Designing a Minibinder for an Oxidoreductase Strand Edge

A site where a β-strand lies beside a helix poses two chemical problems. The strand's backbone needs hydrogen-bond partners in the proper register, while the helix needs side chains that complement its surface. Such a site was the target here, on an aryl-alcohol dehydrogenase-like predicted oxidoreductase from Sphingopyxis panaciterrulae.

Target sequence, possibly one domain of the protein: MPAWVVSRAQTFADLRGLVPITAMQLEYSLVQRSIEREHLPLSRAHNIGVMAWSPLAGGILTGKYTRGGSGNGTKRMDSMQLQPLDERNRRIAGALDAIADSLGATSGQVALAWMMSRGVIPIVGATNPEQLSENLAATAIRLDEKTLAALDTESAFDAGHPYGMLEWDMPIALGYGGMFDQIDIPLFPGRR

Starting minibinder, 63 residues: MEEPKYKELKLSFKTPDGLRGLLVVQKSDDDEGFDDETIEEFVEIAVDLLSKLSATFTIEIIR

The two are predicted to dock like this:
């Protein structure tokens, strides 16, 4: 559902004293960050929980396709995979693998820790006790600001116009007439 | 006496510093479930790890 539709529905519920929307389930991961454009700012503005499906992108973010050699495109992806194993996503997964190795953690654990640090609730599957233990152990991982910045840089996506302009101080100042610091609204992607 | 196998375990949790997660444990095939020993192992793992983090959590077991 588009973010403007959710915003309209939540505003209507508030004005009419109806039960509010409490959560959204959306695709979100290091390889699919497009909900940062509008849905995440919306969730903060309206106190809506965000639950992410495919937080490990069908295995891309577990090192399953990238460990054992860069560019390992011979492995078959699972049939439920929504994100492609293209050059961009291999690069993101490889950067994640390197960071995870430096932390002594699995790639999947670091990806989950990144998502949880952003206030998003990962919906993670497991089929055996080892996977459950690994996924739960991600909750003990705390990524420092340098590591979070590195992950954000490696996984950066093009927010598109006008959101690219909203990240520049000069266009923002011109748009708000220098009043930007007086605005307390989490409208802009890439701002906390 | 042989008991029905369990289809799914849902684990929701919140740490004191505000991290939240939802873990769903299930078999991919509809002709196989988890036996009691496997479910007990999942519960032990969840309780051990989340208690060490002082998390609040719920565990839902589905037949």
């Amino acid at each position: 559902m588009p973010a403007w539709v959710v915003s309209r529905a939540q505003t209507f519920a508030d004005l009419r004293g109806l039960v509010p929307i409490t959560a959204m389930q959306l695709e979100y991961s290091l390889v699919q960050r497009s909900i940062e454009r509008e849905h995440l700012p919306l969730s903060r503005a309206h106190n809506i929980g965000v639950m992410a499906w495919s937080p490990l992108a069908g295995g891309i973010l577990t090192g399953k396709y990238t460990r054992g050699g860069s560019g390992n495109g011979t492995k078959r992806m699972d049939s439920m995979q929504l994100q492609p194993l293209d050059e961009r996503n291999r690069r993101i997964a490889g950067a994640l693998d390197a960071i995870a190795d430096s932390l002594g953690a699995t790639s999947g654990q670091v990806a989950l820790a990144w998502m949880m640090s952003r206030g998003v609730i990962p919906i993670v599957g497991a089929t055996n006790p080892e996977q459950l233990s690994e996924n739960l152990a991600a909750t003990a991982i705390r990524l420092d600001e340098k590591t979070l910045a590195a992950l954000d840089t490696e996984s950066a996506f093009d927010a598109g116009h006008p959101y690219g302009m909203l990240e520049w101080d000069m266009p923002i100042a011109l748009g708000y007439g220098g009043m930007f610091d007086q605005i307390d609204i989490p409208l802009f992607p890439g701002r906390r | 006496m042989e008991e029905p196998k369990y289809k799914e375990l849902k684990l929701s949790f919140k740490t004191p510093d505000g991290l939240r997660g939802l873990l769903v444990v299930q078999k991919s095939d509809d002709d196989e479930g988890f036996d009691d020993e496997t479910i007990e192992e999942f519960v032990e793992i969840a309780v051990d790890l989340l208690s060490k983090l002082s998390a609040t959590f719920t565990i839902e077991i589905i037949r």

Every structure and binding outcome below was computed, and none was measured. In the starting model, the binder's second strand paired with the target's strand: binder L22, V24 and Q26 made backbone hydrogen bonds along target P122, V124 and A126. The binder's helix lay along the target helix from P129 to A140, and binder D17 formed a salt bridge with target R142. Each candidate was made from the best design so far, and all replacements were in the binder.

1. The G21F/L22F/Q26L/F42V candidate was predicted to associate far less readily than the starting design. Binder L22 and Q26 had anchored the ends of the strand pairing, G21 had grazed target I121 and P122, and helix residue F42 had covered target N128, P129 and L132. The candidate could not be placed reliably on the target. Added bulk may have crowded the paired strands, but no single replacement could be blamed.

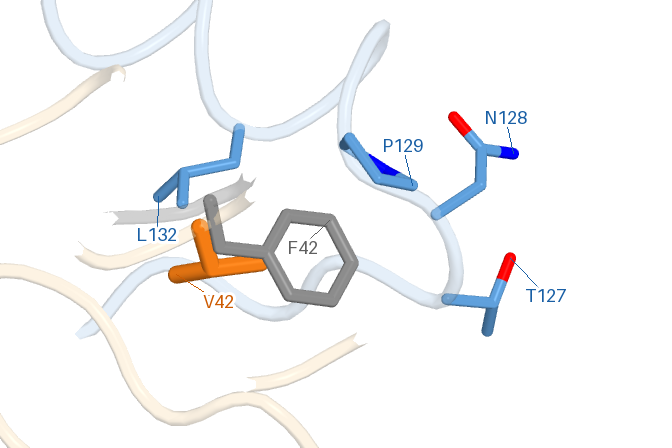
Binder F42V beside target N128, P129 and L132, with the old side chain in gray, the new one in orange and target residues in blue. The close-ups each come from a single predicted structure, whose polar contacts are dashed; the description keeps to bonds found in a majority of the models.

2. Given F13Q/V24F, the candidate was expected to fall far short of the starting design. F13, on the binder's first strand, had rested against target L136 and T139, while binder V24 had paired with target V124 and A126. No dependable complex emerged. Glutamine may have weakened a nonpolar patch, or the new ring may have disturbed the pairing.

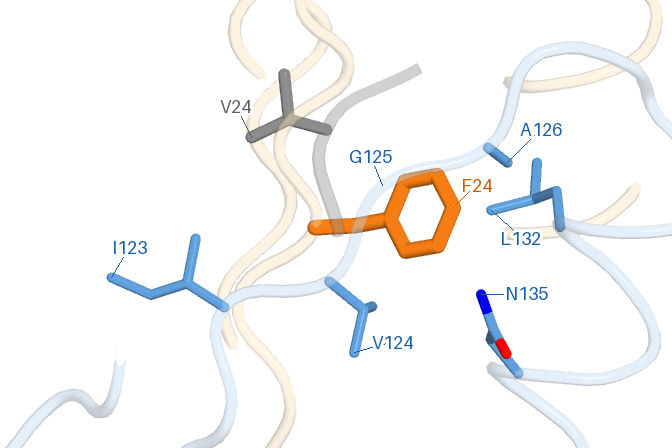
Binder V24F near target I123, V124, G125 and A126.

3. For R20Q/F42Y, the computed verdict was essentially no difference, and the starting design was retained. Binder Q20 lay against target I121 as arginine had, and Y42 kept phenylalanine's contacts with target N128, P129 and L132, although binder L23 lost touch with target L132. Both replacements preserved the parts likely to do the packing, an aliphatic stem and an aromatic ring.

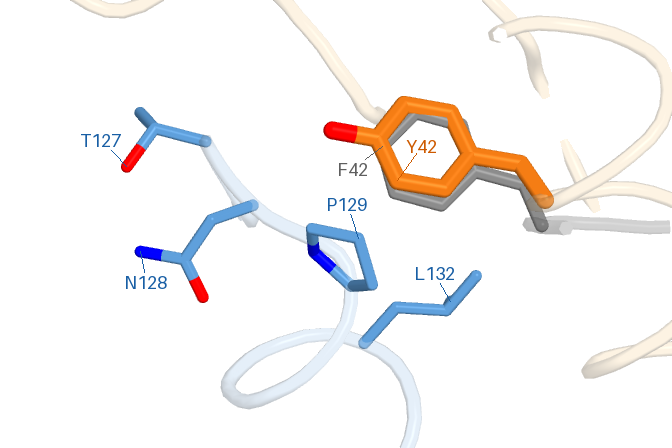
Binder F42Y with target N128, P129 and L132.

4. According to the model, E41I/F42I/A46M/L50G likely diminished binding greatly. Along the binder's helix, E41 and F42 had met target P129, while L50 and, marginally, A46 had met target L136. The new binding arrangement was uncertain. Glycine removes a side chain and tends to destabilize helices, which made it one plausible cause among several.

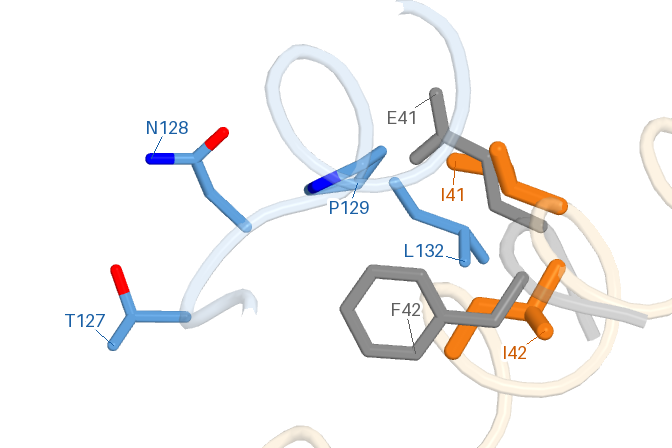
Binder F42I and E41I, laid onto the earlier design's pose, near target N128, P129 and L132.

5. With F34T/L50I in place, predicted binding fell. Binder loop residue F34 had only brushed target T127, whereas L50 had pressed against target L136. The model settled on no trustworthy placement. Isoleucine branches closer to the backbone than leucine and may have fitted the helix less well, or F34 may have supported the binder's own fold.

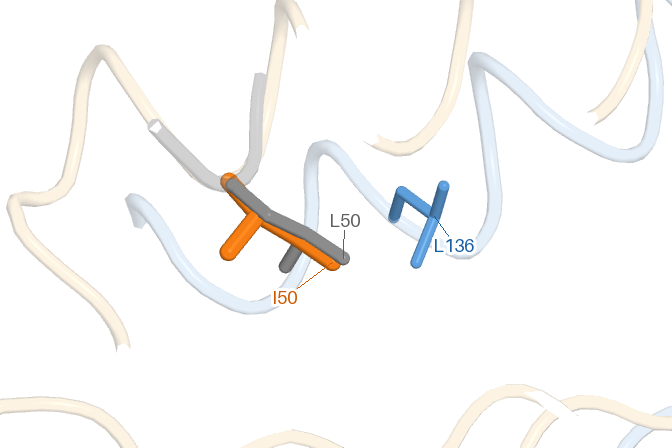
Binder L50I beside target L136.

6. The F42Y/I45F candidate was modelled as associating far less readily than the starting design. Binder F42 and I45, a helical turn apart, had shared target P129, and I45 had also reached target S133. The new contacts could not be established. Because tyrosine had been tolerated in candidate 3, suspicion fell on the large ring at position 45, alone or together with its neighbor.

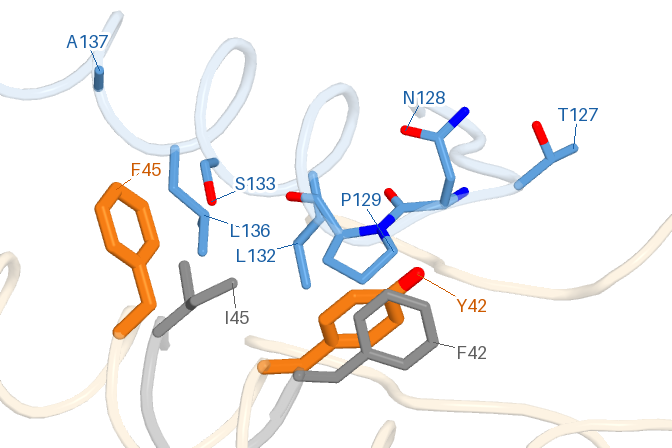
Binder F42Y and I45F with target P129, L132, S133 and L136.

7. Given L19R/S28A, the candidate was expected to surpass the starting design by a wide margin, and it became the best design so far. On the binder's second strand, R19 kept leucine's contacts with target M116 and R142 and added hydrogen bonds to the backbone of target T139 and I141. Arginine can pack with its stem while donating hydrogen bonds from its tip, which apparently outweighed the nearby positive charge of target R142. Binder loop residue A28 only grazed target T127, and binder L23 lost contact with target N135. Arginine thus offered the likelier explanation, although it was not tested alone.

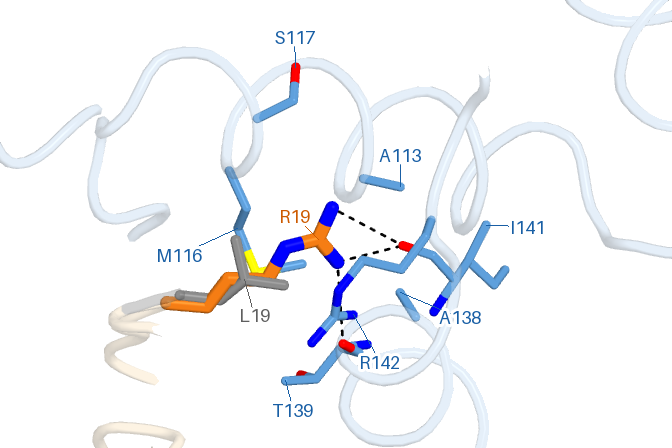
Binder L19R among target M116, T139, I141 and R142.

8. For L23Y/V24K, the computed verdict was better, and both replacements were carried forward. Binder L23 had touched target L132 and L136, whereas Y23 lay against target V124, N135 and L136 and hydrogen-bonded to the N135 backbone. Binder K24 preserved the strand pairing, and L22 gained contacts with target M51 and I121. Tyrosine's combination of a broad ring and a polar tip plausibly contributed to the joint gain.

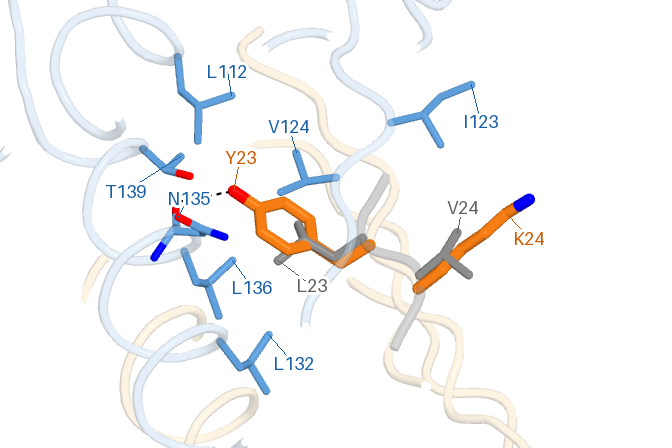
Binder L23Y and V24K with target I123, V124, N135 and L136.

9. The model indicated that K24A/A46P likely weakened binding severely relative to candidate 8. Binder K24 had paired with target V124 and A126, and A46 had made only glancing contact with target L136. No reliable complex was obtained. Proline lacks the amide hydrogen needed within a helix, so it may have distorted the binder even from a position with little direct role in binding.

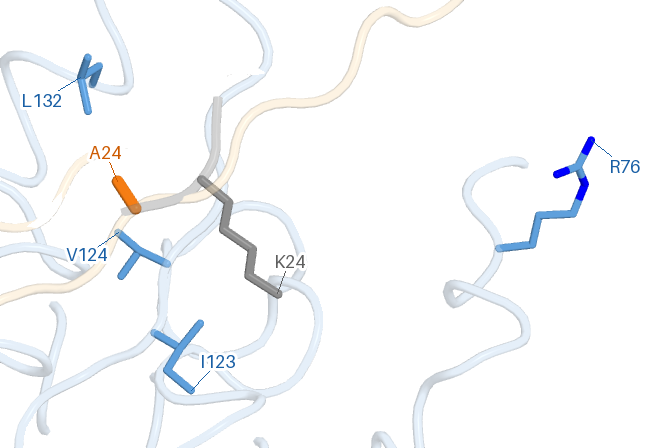
Binder K24A near target R76, I123 and V124.

10. With R20F/I45R in place, predicted binding fell steeply, and candidate 8 remained the best design so far. Binder F20 retained the contact with target I121. Binder R45 still met target P129, formed a salt bridge with target E130 and hydrogen-bonded to target S133, but it lost isoleucine's contact with target L132. Binder E41 also came close to the like charge of target E130. The new polar bonds may have failed to repay the lost packing and added repulsion, though R20F could have shared the cost.

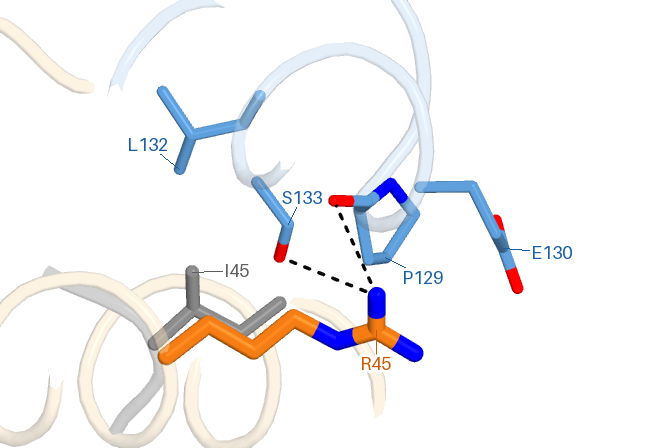
Binder I45R with target P129, E130, L132 and S133.

11. The K24I/V25A/F42L/I45V candidate was predicted to associate more readily than candidate 8 and became the best design so far. Binder I24 kept the backbone pairing, while the smaller side chains gave up contacts: A25 left target L132 and scarcely reached A126, L42 left target N128, and V45 left target P129. Binder L22 also lost target M51 and I121. In exchange, binder R19, F34 and T38 gained packing against target T139, T127 and P129, respectively. Smaller side chains may have let the binder settle differently, and isoleucine's preference for strands may also have helped.

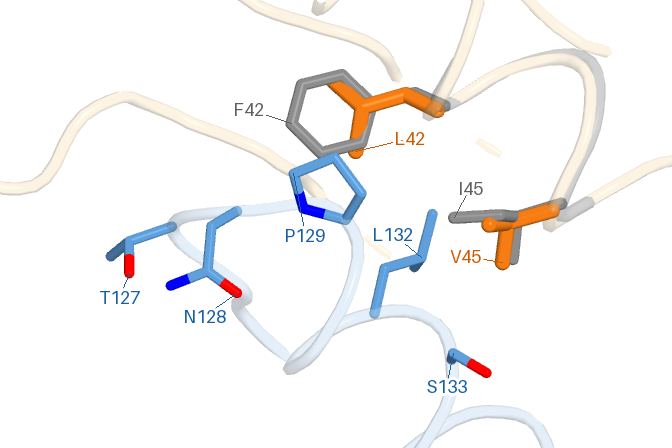
Binder I45V and F42L beside target P129, L132 and S133.

12. Given D17E/Y23F/A25V/A28E, the candidate was expected roughly to equal candidate 11, and it was not adopted. Binder E17 preserved the salt bridge with target R142, and E28 remained at the fringe of target T127. Binder F23 lost the hydrogen bond to target N135 but reached target M116, while V25 filled space against target A126, T127 and L132. The extra packing may have offset the missing bond.

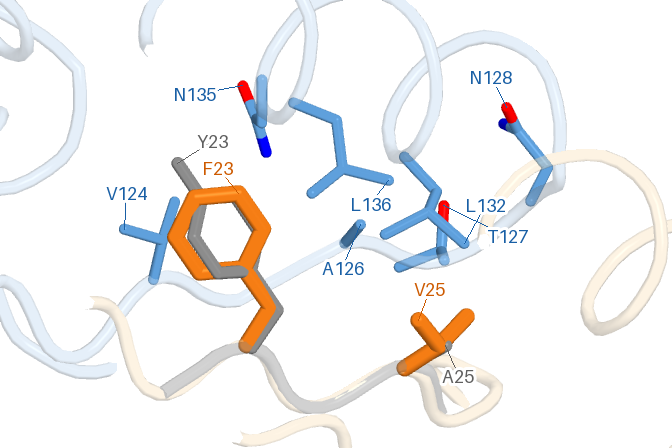
Binder Y23F and A25V with target V124, A126, L132 and N135.

13. For D17L/L22S/F34L/L50V, the computed verdict was far worse than candidate 11. These replacements removed the charge facing target R142 and shrank side chains that had met target I123, T127 and L136. The binder's position became uncertain. Serine can still pair through its backbone, but it offers little of the nonpolar surface that leucine had presented to target I123, so several losses may have accumulated.

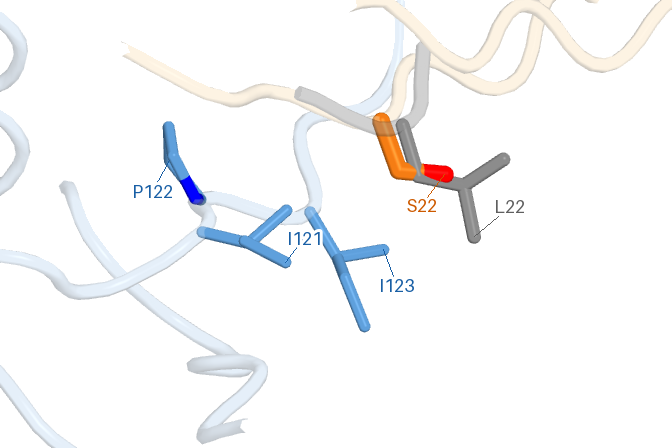
Binder L22S beside target I121, P122 and I123.

14. By the model's account, Y23L/T38F likely diminished binding, and candidate 11 was kept. Binder L23 still touched target V124, L132 and L136 but lost both packing and hydrogen bonding with target N135. In the binder's helix, F38 added target N128 to its P129 contact, while binder F34 lost target T127. Comparison with candidate 12 suggested that the ring at position 23 might matter more than its hydroxyl, though neither comparison isolated it.

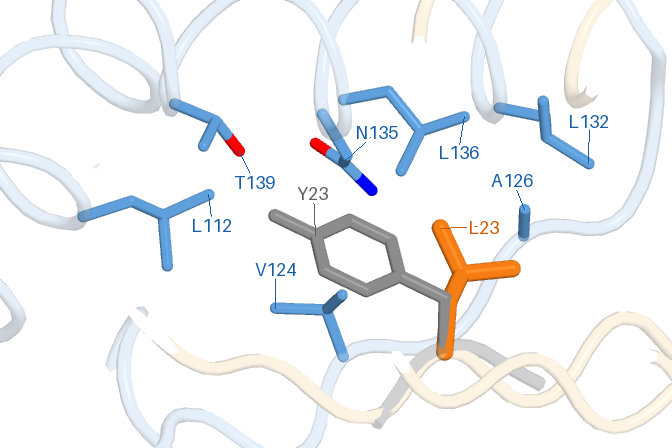
Binder Y23L among target V124, L132, N135 and L136.

15. With D17V/E41G in place, predicted binding fell far below that of candidate 11. Binder V17 could not form the salt bridge and hardly reached target R142, while G41 gave up most of the contact with target P129. Losing the acid may have left the neighboring charges of binder R19 and target R142 uncompensated, and glycine may have loosened the helix.

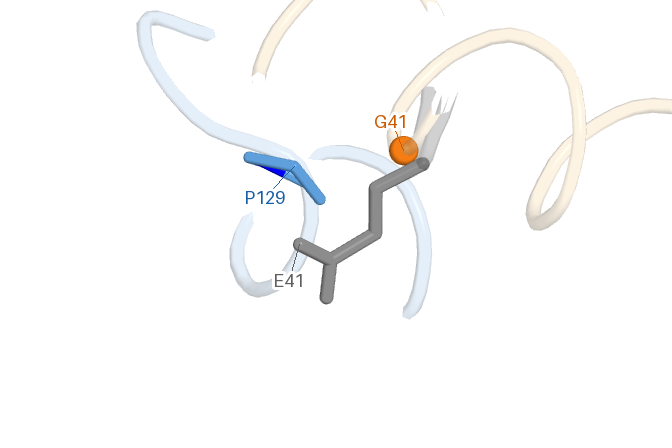
Binder E41G beside target P129.

Candidate 11 was the best design overall, with a confidently modelled interface and far better predicted binding than the start. It carried L19R/L23Y/V24I/V25A/S28A/F42L/I45V.

Final sequence: MEEPKYKELKLSFKTPDGRRGLYIAQKADDDEGFDDETIEELVEVAVDLLSKLSATFTIEIIR

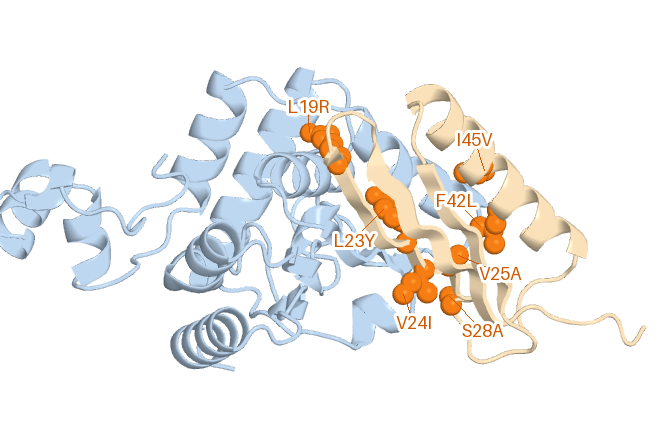
The whole final complex, with the target in pale blue, the binder in pale orange and side chains that differ from the start as orange spheres.

The predictions favored a binder that paired through the backbone of positions 22, 24 and 26 with target P122, V124 and A126. Valine, lysine and isoleucine all supported that pairing at position 24. The favored strand also carried side chains able both to pack and to hydrogen-bond to the target backbone, arginine at 19 and tyrosine at 23, with an acidic loop residue at 17 facing target R142. Against the target helix, the predictions favored moderate nonpolar side chains: binder L42 and V45 over target L132, and binder L11, F13, L49 and L50 around target L136. They argued against bulky or charged residues at 45, glycine or proline within the helix, crowding of the paired strand, and loss of the acid at 17 or the leucines at 22 and 50. Because every candidate combined replacements, each of these preferences remained an inference.